The target was steroid Delta-isomerase from Polymorphobacter sp.: MLDIEKMTAAVHAYVEGFAKGDPSIIANLFAEDATVEDPIGSPIRHGRAAIHAFYTESMQTGAKLTINGPIRVGADHAAFAFSVNLHFGGSDKHVDVIDTFRFNDNNEITEMRAFWGPGNMHGF

The starting binder was a nanobody, numbered sequentially along its chain: QVQLVESGGGSVQAGGSLRLSCAASGSTSSILTFGWFRQAPGKEREGVAALNLLLDKTYYADSVKGRFTVSLDNAKNTVYLQMNSLKPEDTALYYCAASWILFVSLRDEDDYQYWGQGTQVTVSA

Predicted complex (target, then binder):
Amino acid sequence: MLDIEKMTAAVHAYVEGFAKGDPSIIANLFAEDATVEDPIGSPIRHGRAAIHAFYTESMQTGAKLTINGPIRVGADHAAFAFSVNLHFGGSDKHVDVIDTFRFNDNNEITEMRAFWGPGNMHGF
Amino acid sequence: QVQLVESGGGSVQAGGSLRLSCAASGSTSSILTFGWFRQAPGKEREGVAALNLLLDKTYYADSVKGRFTVSLDNAKNTVYLQMNSLKPEDTALYYCAASWILFVSLRDEDDYQYWGQGTQVTVSA
Repeated sequence: MLDIEKMTAAVHAYVEGFAKGDPSIIANLFAEDATVEDPIGSPIRHGRAAIHAFYTESMQTGAKLTINGPIRVGADHAAFAFSVNLHFGGSDKHVDVIDTFRFNDNNEITEMRAFWGPGNMHGF
Repeated sequence: QVQLVESGGGSVQAGGSLRLSCAASGSTSSILTFGWFRQAPGKEREGVAALNLLLDKTYYADSVKGRFTVSLDNAKNTVYLQMNSLKPEDTALYYCAASWILFVSLRDEDDYQYWGQGTQVTVSA
């Protein structure tokens, strides 16, 4: 049985990884053969090494995440709304995103999907 | 919606130079990456160069590194590809592409949502 507290903790660790600028915090949340689709409809990144590289690059932006509202957990999934906060071109920007995480029985993320598009980009 | 229009293609002898331009118009404020792709006859389209505005980084295919330079004029919403020391194998239809995605694979065309019609570059021996 998957643990609601561990799935919720994974969401907070994901946010903490960006806060610390430490992509290993995020990569270690994922199963070895996990996938990331960010945004939905873009090419899927396969495997922990590719996921590590993705977050290493994304953290170079200085992005910080703010969770908006409750983290939703059910069965083997977590879903949460958040803002990606950026400073770019002399001003602050943000992107409104929903992520979903699917977990395996070892409480590792096996699939991450990020829901956002151009209409969710603010201040750009 | 974003429109991209390439220009500057043409014919040149090996060793020559060309500068391609890509003028962007429409809803351009959310564009974070510009890419140049090319397709030679009978070949798959391949990524040539890209400019990531969020990271302020440029990327180049190994086959063009040191010879091609991508740049942006923000005031004109125009991206350029300076192509020096041209070789016959650079002959291709060159496409400008743009993406609003925060973090893209610079060689993966599926990360790009907006595409120009292409401009032909022909390099004779």

All structures and changes in binding were predicted by computer, not measured in the lab.

The first step combined Leu55→His, Tyr59→Asn, Trp100→Asp and Leu102→Tyr, and the variant was predicted to bind far worse. It could not be placed reliably on the target. In the starting design, CDR3's Trp100 had rested against target Pro39, Trp116, Gly117, Pro118 and Met121, a largely nonpolar patch that a small, charged aspartate would probably cover poorly.

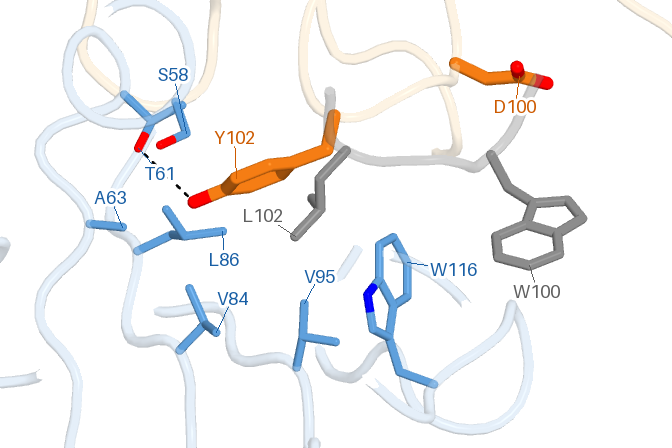
Leu102→Tyr and Trp100→Asp near target Val95 and Trp116, with old side chains gray, new ones orange and target residues blue. The close-ups each come from a single predicted structure, whose polar contacts are dashed; some don't hold up in repeat predictions, and the text doesn't count them.

With Ser29→Met, Leu32→Val, Leu55→Ser and Leu102→Asn, the binder's predicted hold was far weaker, and its position was again uncertain. Leu32 had met target Met121 and Phe124, Leu55 the target helix at Glu57, Gln60 and Thr61, and Leu102 target Val95 and Trp116. Shrinking these leucines or making them polar plausibly cost hydrophobic contact.

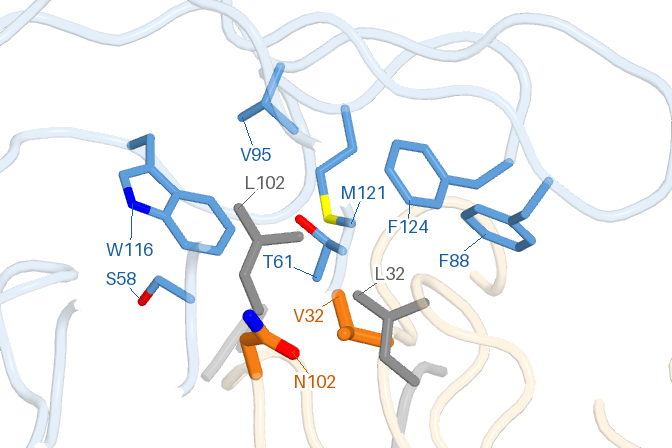
Leu102→Asn and Leu32→Val with target Val95, Trp116, Met121 and Phe124.

Introducing Leu102→Arg and Phe103→Glu sharply lowered predicted affinity and left no dependable model of the complex. Phe103 had lain against target Phe54, Ser58 and Thr61, its backbone hydrogen-bonded to target Arg45. Burying charges at the tip of CDR3 was probably too costly.

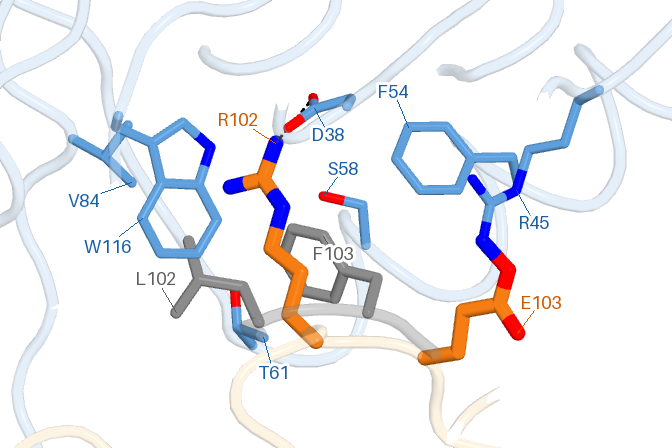
Phe103→Glu and Leu102→Arg with target Arg45, Phe54 and Trp116.

Swapped into the starting design, Ser105→Ala and Asp111→Arg boosted modelled binding, and this variant became the incumbent. Asp111 had simply touched target Pro43, whereas the longer arginine also hydrogen-bonded to that residue's backbone and to target Ser42, despite the like charge of target Arg45 nearby. Ala105 gave up a glancing contact with Arg45. In CDR2, Lys57 gained a hydrogen bond to target Gln60, while Leu55 slipped off target Glu57.

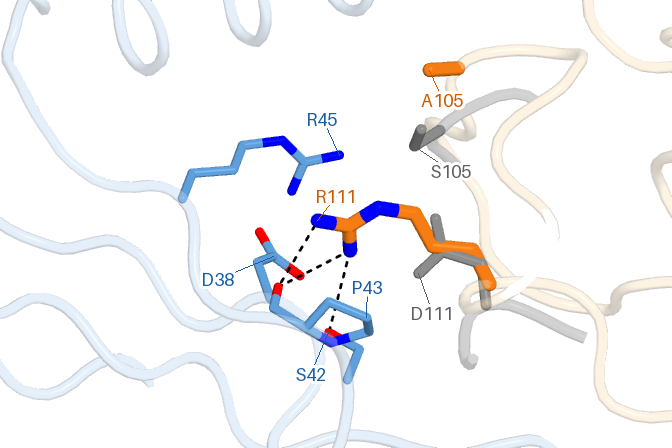
Asp111→Arg and Ser105→Ala with target Ser42, Pro43 and Arg45.

The Leu55→Ile, Arg111→Lys variant was predicted to bind far worse than the incumbent. Lysine stayed against target Pro43 and close to the positive Arg45, but lost arginine's hydrogen bonds. Ile55 met target Gln60 and Thr61 as leucine had, and the binder's Asp108 even gained a salt bridge to Arg45, so the contacts hardly explained so large a drop.

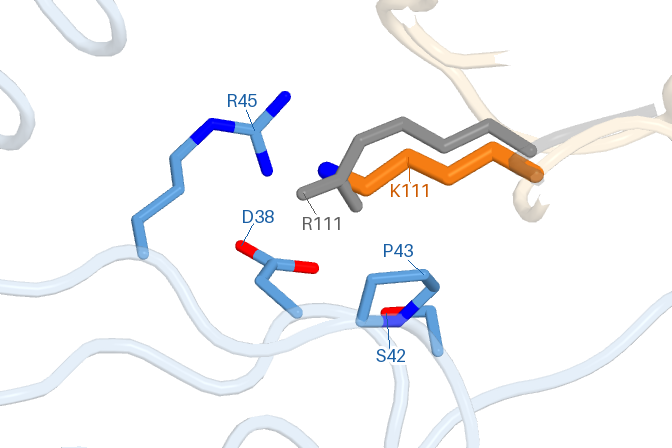
Arg111→Lys with target Ser42, Pro43 and Arg45.

With Ser29→Ala, Leu53→Val, Leu54→Pro and Leu55→Phe, the computed hold was far weaker, and no convincing arrangement emerged. Leu54 had sat against target Thr61, Leu86 and Phe88. A proline there may have distorted CDR2, although its neighbours changed too.

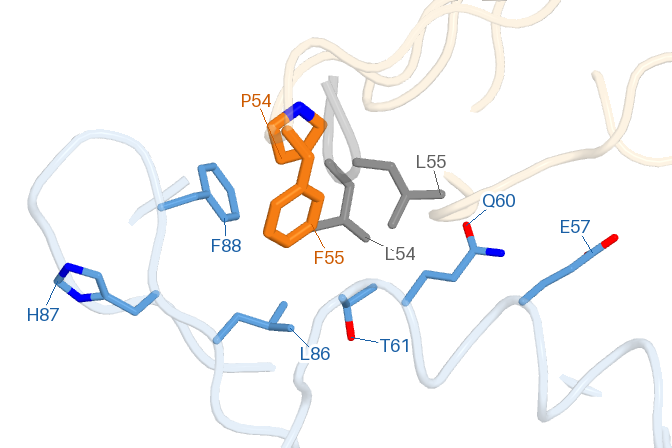
Leu55→Phe and Leu54→Pro with target Gln60, Thr61, Leu86 and Phe88.

Introducing Ser29→Val, Leu32→Met, Asp110→Leu and Arg111→Ile lowered predicted affinity. In CDR1, Val29 made fuller contact with target Phe124, and Met32 exchanged target Met121 for Phe88. Leu110 and Ile111 both touched target Pro43, but arginine's hydrogen bonds were gone. Extra hydrophobic character apparently did not help in itself.

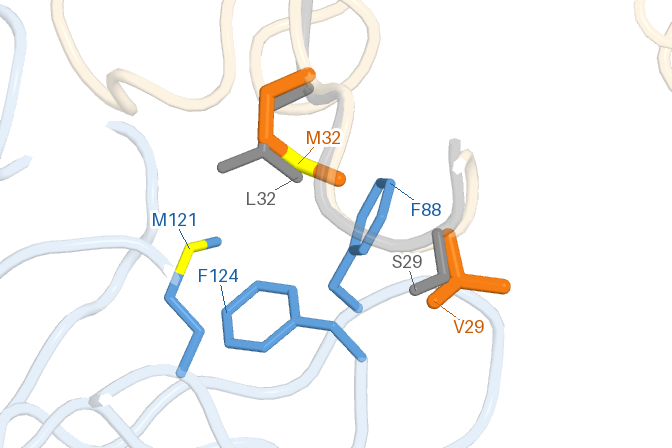
Leu32→Met and Ser29→Val with target Phe88, Met121 and Phe124.

Placed in the incumbent, Ser29→Gly and Trp100→Phe impaired modelled binding. Gly29 only grazed target Phe124, as serine had. Phe100 kept most of tryptophan's patch but no longer reached target Pro39, suggesting that the larger ring was needed to span it. Arg111 also lost its hydrogen bond to target Ser42.

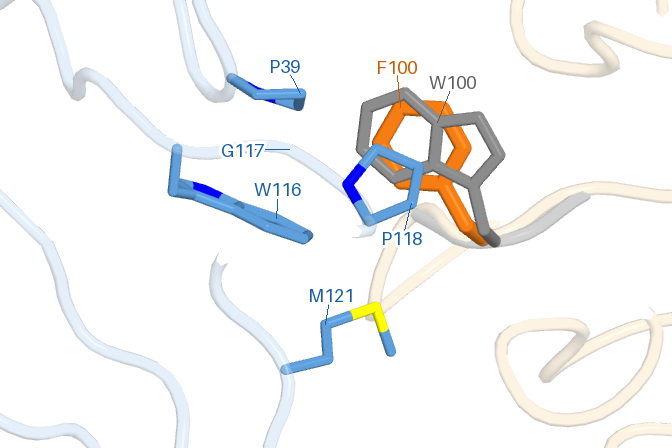
Trp100→Phe with target Pro39, Trp116, Pro118 and Met121.

The Ser30→Ile, Phe103→Ile variant was predicted to bind better and became the incumbent. Ile30 added target Pro118 to serine's contact with Met121, a good nonpolar match. Phe103 had by then only brushed target Arg45, whereas Ile103 restored the backbone hydrogen bond and settled against target Phe54, Glu57 and Ser58. Target Glu57 also regained Leu55 and accepted a hydrogen bond from the binder's Tyr59. Either mutation could have driven the gain.

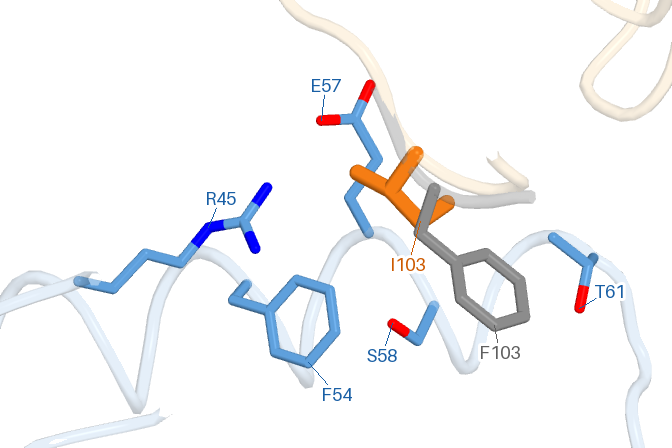
Phe103→Ile with target Arg45, Phe54, Glu57 and Ser58.

With Leu106→Tyr and Asp110→Arg, the predicted hold was about the same, and the incumbent stayed. Neither residue at 106 engaged the target consistently. Arg110 touched target Pro43 just as aspartate had, suggesting that charge mattered little there, while Arg111 lost its bond to target Ser42.

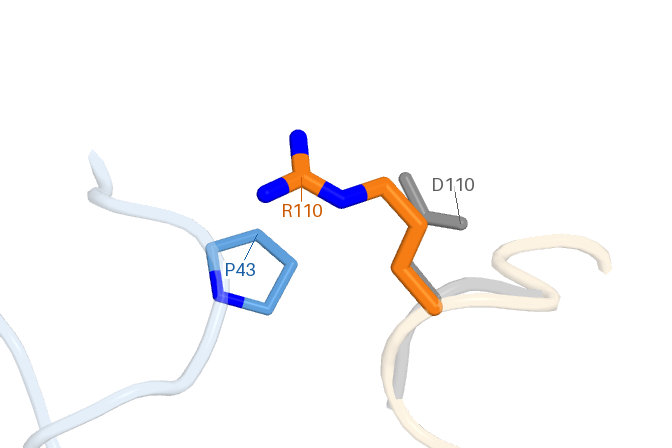
Asp110→Arg with target Pro43.

Introducing Tyr59→Thr and Arg111→Asn kept predicted affinity roughly level, and neither was retained. Thr59 lost the hydrogen bond to target Glu57, and Asn111 kept only the contact with target Pro43. Leu32 also left target Met121. The binder's Lys57 traded its bond to target Gln60 for a salt bridge with Glu57, perhaps compensating. Arginine's hydrogen bonds thus seemed dispensable in this setting.

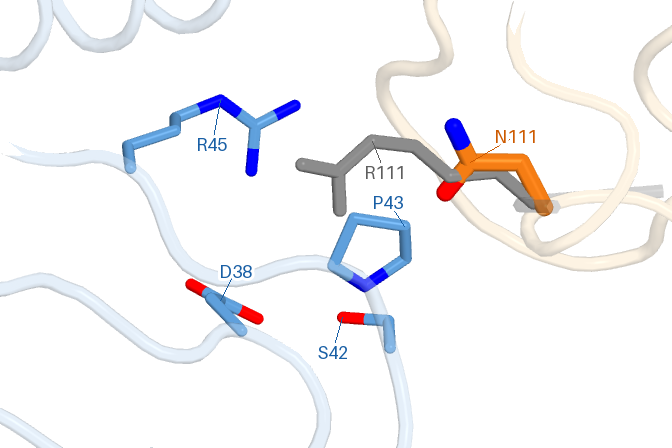
Arg111→Asn with target Ser42, Pro43 and Arg45.

Swapped into the incumbent, Leu55→Lys and Lys57→Asp severely impaired modelled binding. Lys55 kept target Gln60 but lost Glu57 and Thr61, and Asp57 made no steady contact, possibly repelled by the target's Glu57. The hydrogen bonds from Tyr59 and the Ile103 backbone also went, and a new one from Arg111 to the backbone of target Asp38 did not make up for the losses.

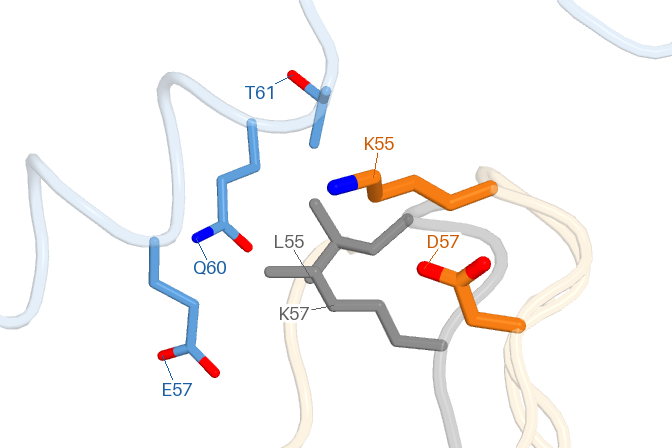
Leu55→Lys and Lys57→Asp with target Glu57, Gln60 and Thr61.

The variant carrying Ser29→Trp, Ile30→Val, Leu55→Met and Leu102→Ile was predicted to bind far worse and had no trustworthy placement. Bulky Trp29 might have crowded target Phe124, or the conservative swaps might have spoiled close fits, such as that of Leu102 against target Trp116.

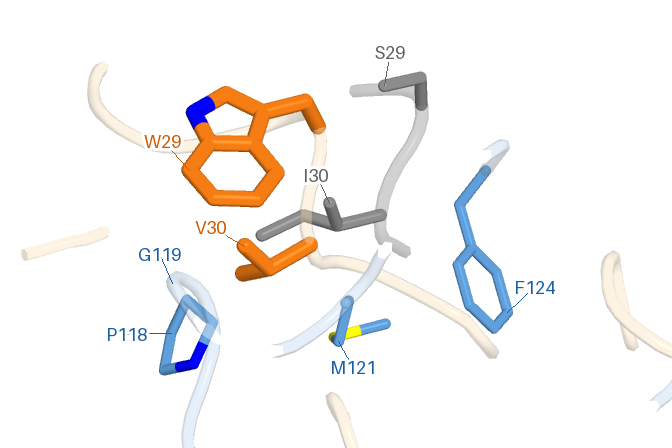
Ile30→Val and Ser29→Trp with target Pro118, Met121 and Phe124.

With Leu55→Tyr and Arg111→Asn, the computed hold was far weaker, and the binder's position could not be established. Since Asn111 had been tolerated alongside Thr59, suspicion fell on Tyr55, whose ring may not have fitted where leucine met target Glu57, Gln60 and Thr61.

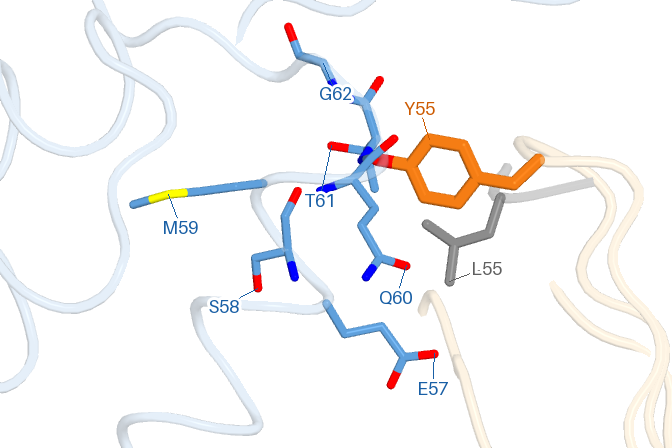
Leu55→Tyr, laid onto the earlier design's pose, with target Glu57, Gln60 and Thr61.

Introducing Ile30→Tyr and Asp110→Val lowered predicted affinity. Tyr30 still met target Pro118 and Met121, Val110 still met target Pro43, and the binder's Leu53 gained contact with target Phe88. The contacts left the decline unexplained.

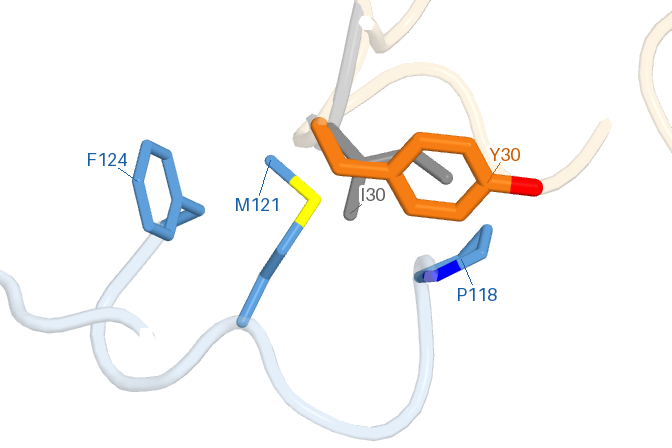
Ile30→Tyr with target Pro118, Met121 and Phe124.

Placed in the incumbent, Leu54→Ile, Lys57→Arg, Ile101→Tyr and Leu106→Tyr boosted modelled binding, and all were kept. Tyr101 held isoleucine's contact with target Pro39 and extended to Ser42, while Tyr106 had no steady partner. CDR2 actually loosened: Ile54 lost target Leu86, Arg57 only skimmed target Gln60, Leu55 lost target Glu57 and Thr61, and Tyr59 lost its hydrogen bond. The aromatic ring at 101 was a plausible source of the gain, but was never tested alone.

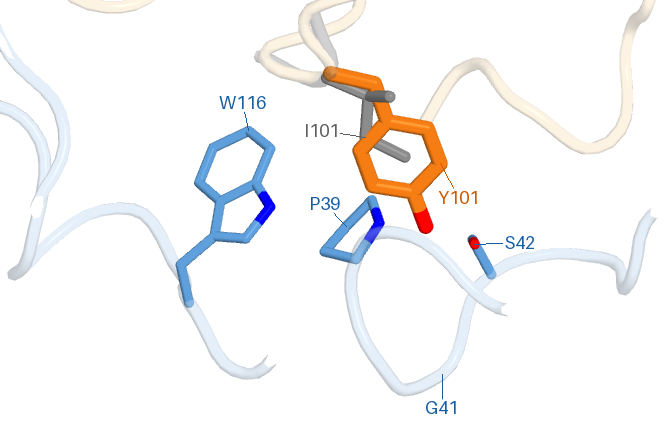
Ile101→Tyr with target Pro39, Gly41, Ser42 and Trp116.

That variant was the best overall, with a confidently modelled interface and far better predicted binding than the start: QVQLVESGGGSVQAGGSLRLSCAASGSTSIILTFGWFRQAPGKEREGVAALNLILDRTYYADSVKGRFTVSLDNAKNTVYLQMNSLKPEDTALYYCAASWYLIVAYRDEDRYQYWGQGTQVTVSA

It carried Ser30→Ile, Leu54→Ile, Lys57→Arg, Ile101→Tyr, Phe103→Ile, Ser105→Ala, Leu106→Tyr and Asp111→Arg.

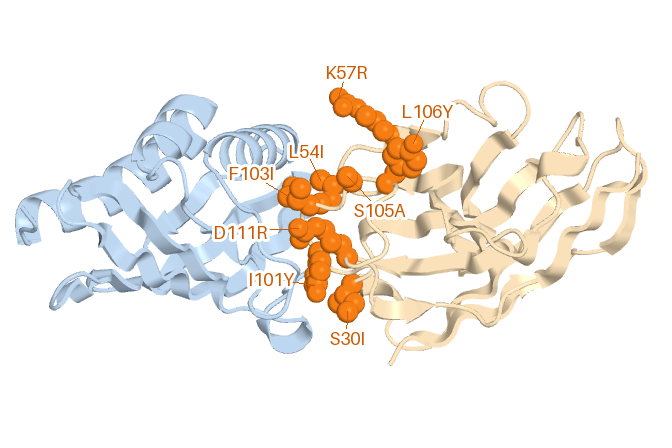
The final complex, with the target pale blue, the binder pale orange and side chains that differ from the start as orange spheres.

For this target, the predictions favored a largely hydrophobic CDR3: tryptophan at 100 spanning target Pro39, Trp116, Pro118 and Met121, tyrosine at 101 beside Pro39 and Ser42, leucine at 102 against Trp116, and isoleucine at 103 against Phe54, with its backbone bonded to Arg45. Aliphatic side chains at binder positions 30, 32 and 54 suited the target's Pro118, Met121, Phe124 and Phe88. At the edge, arginine at 111 offered a hydrogen bond to the backbone of target Pro43, although asparagine could be tolerated.

The predictions argued against charges at binder positions 100, 102 and 103, a smaller ring at 100, and any replacement of Leu55 or Leu102. Every variant that altered either leucine fared far worse, although each also carried other mutations.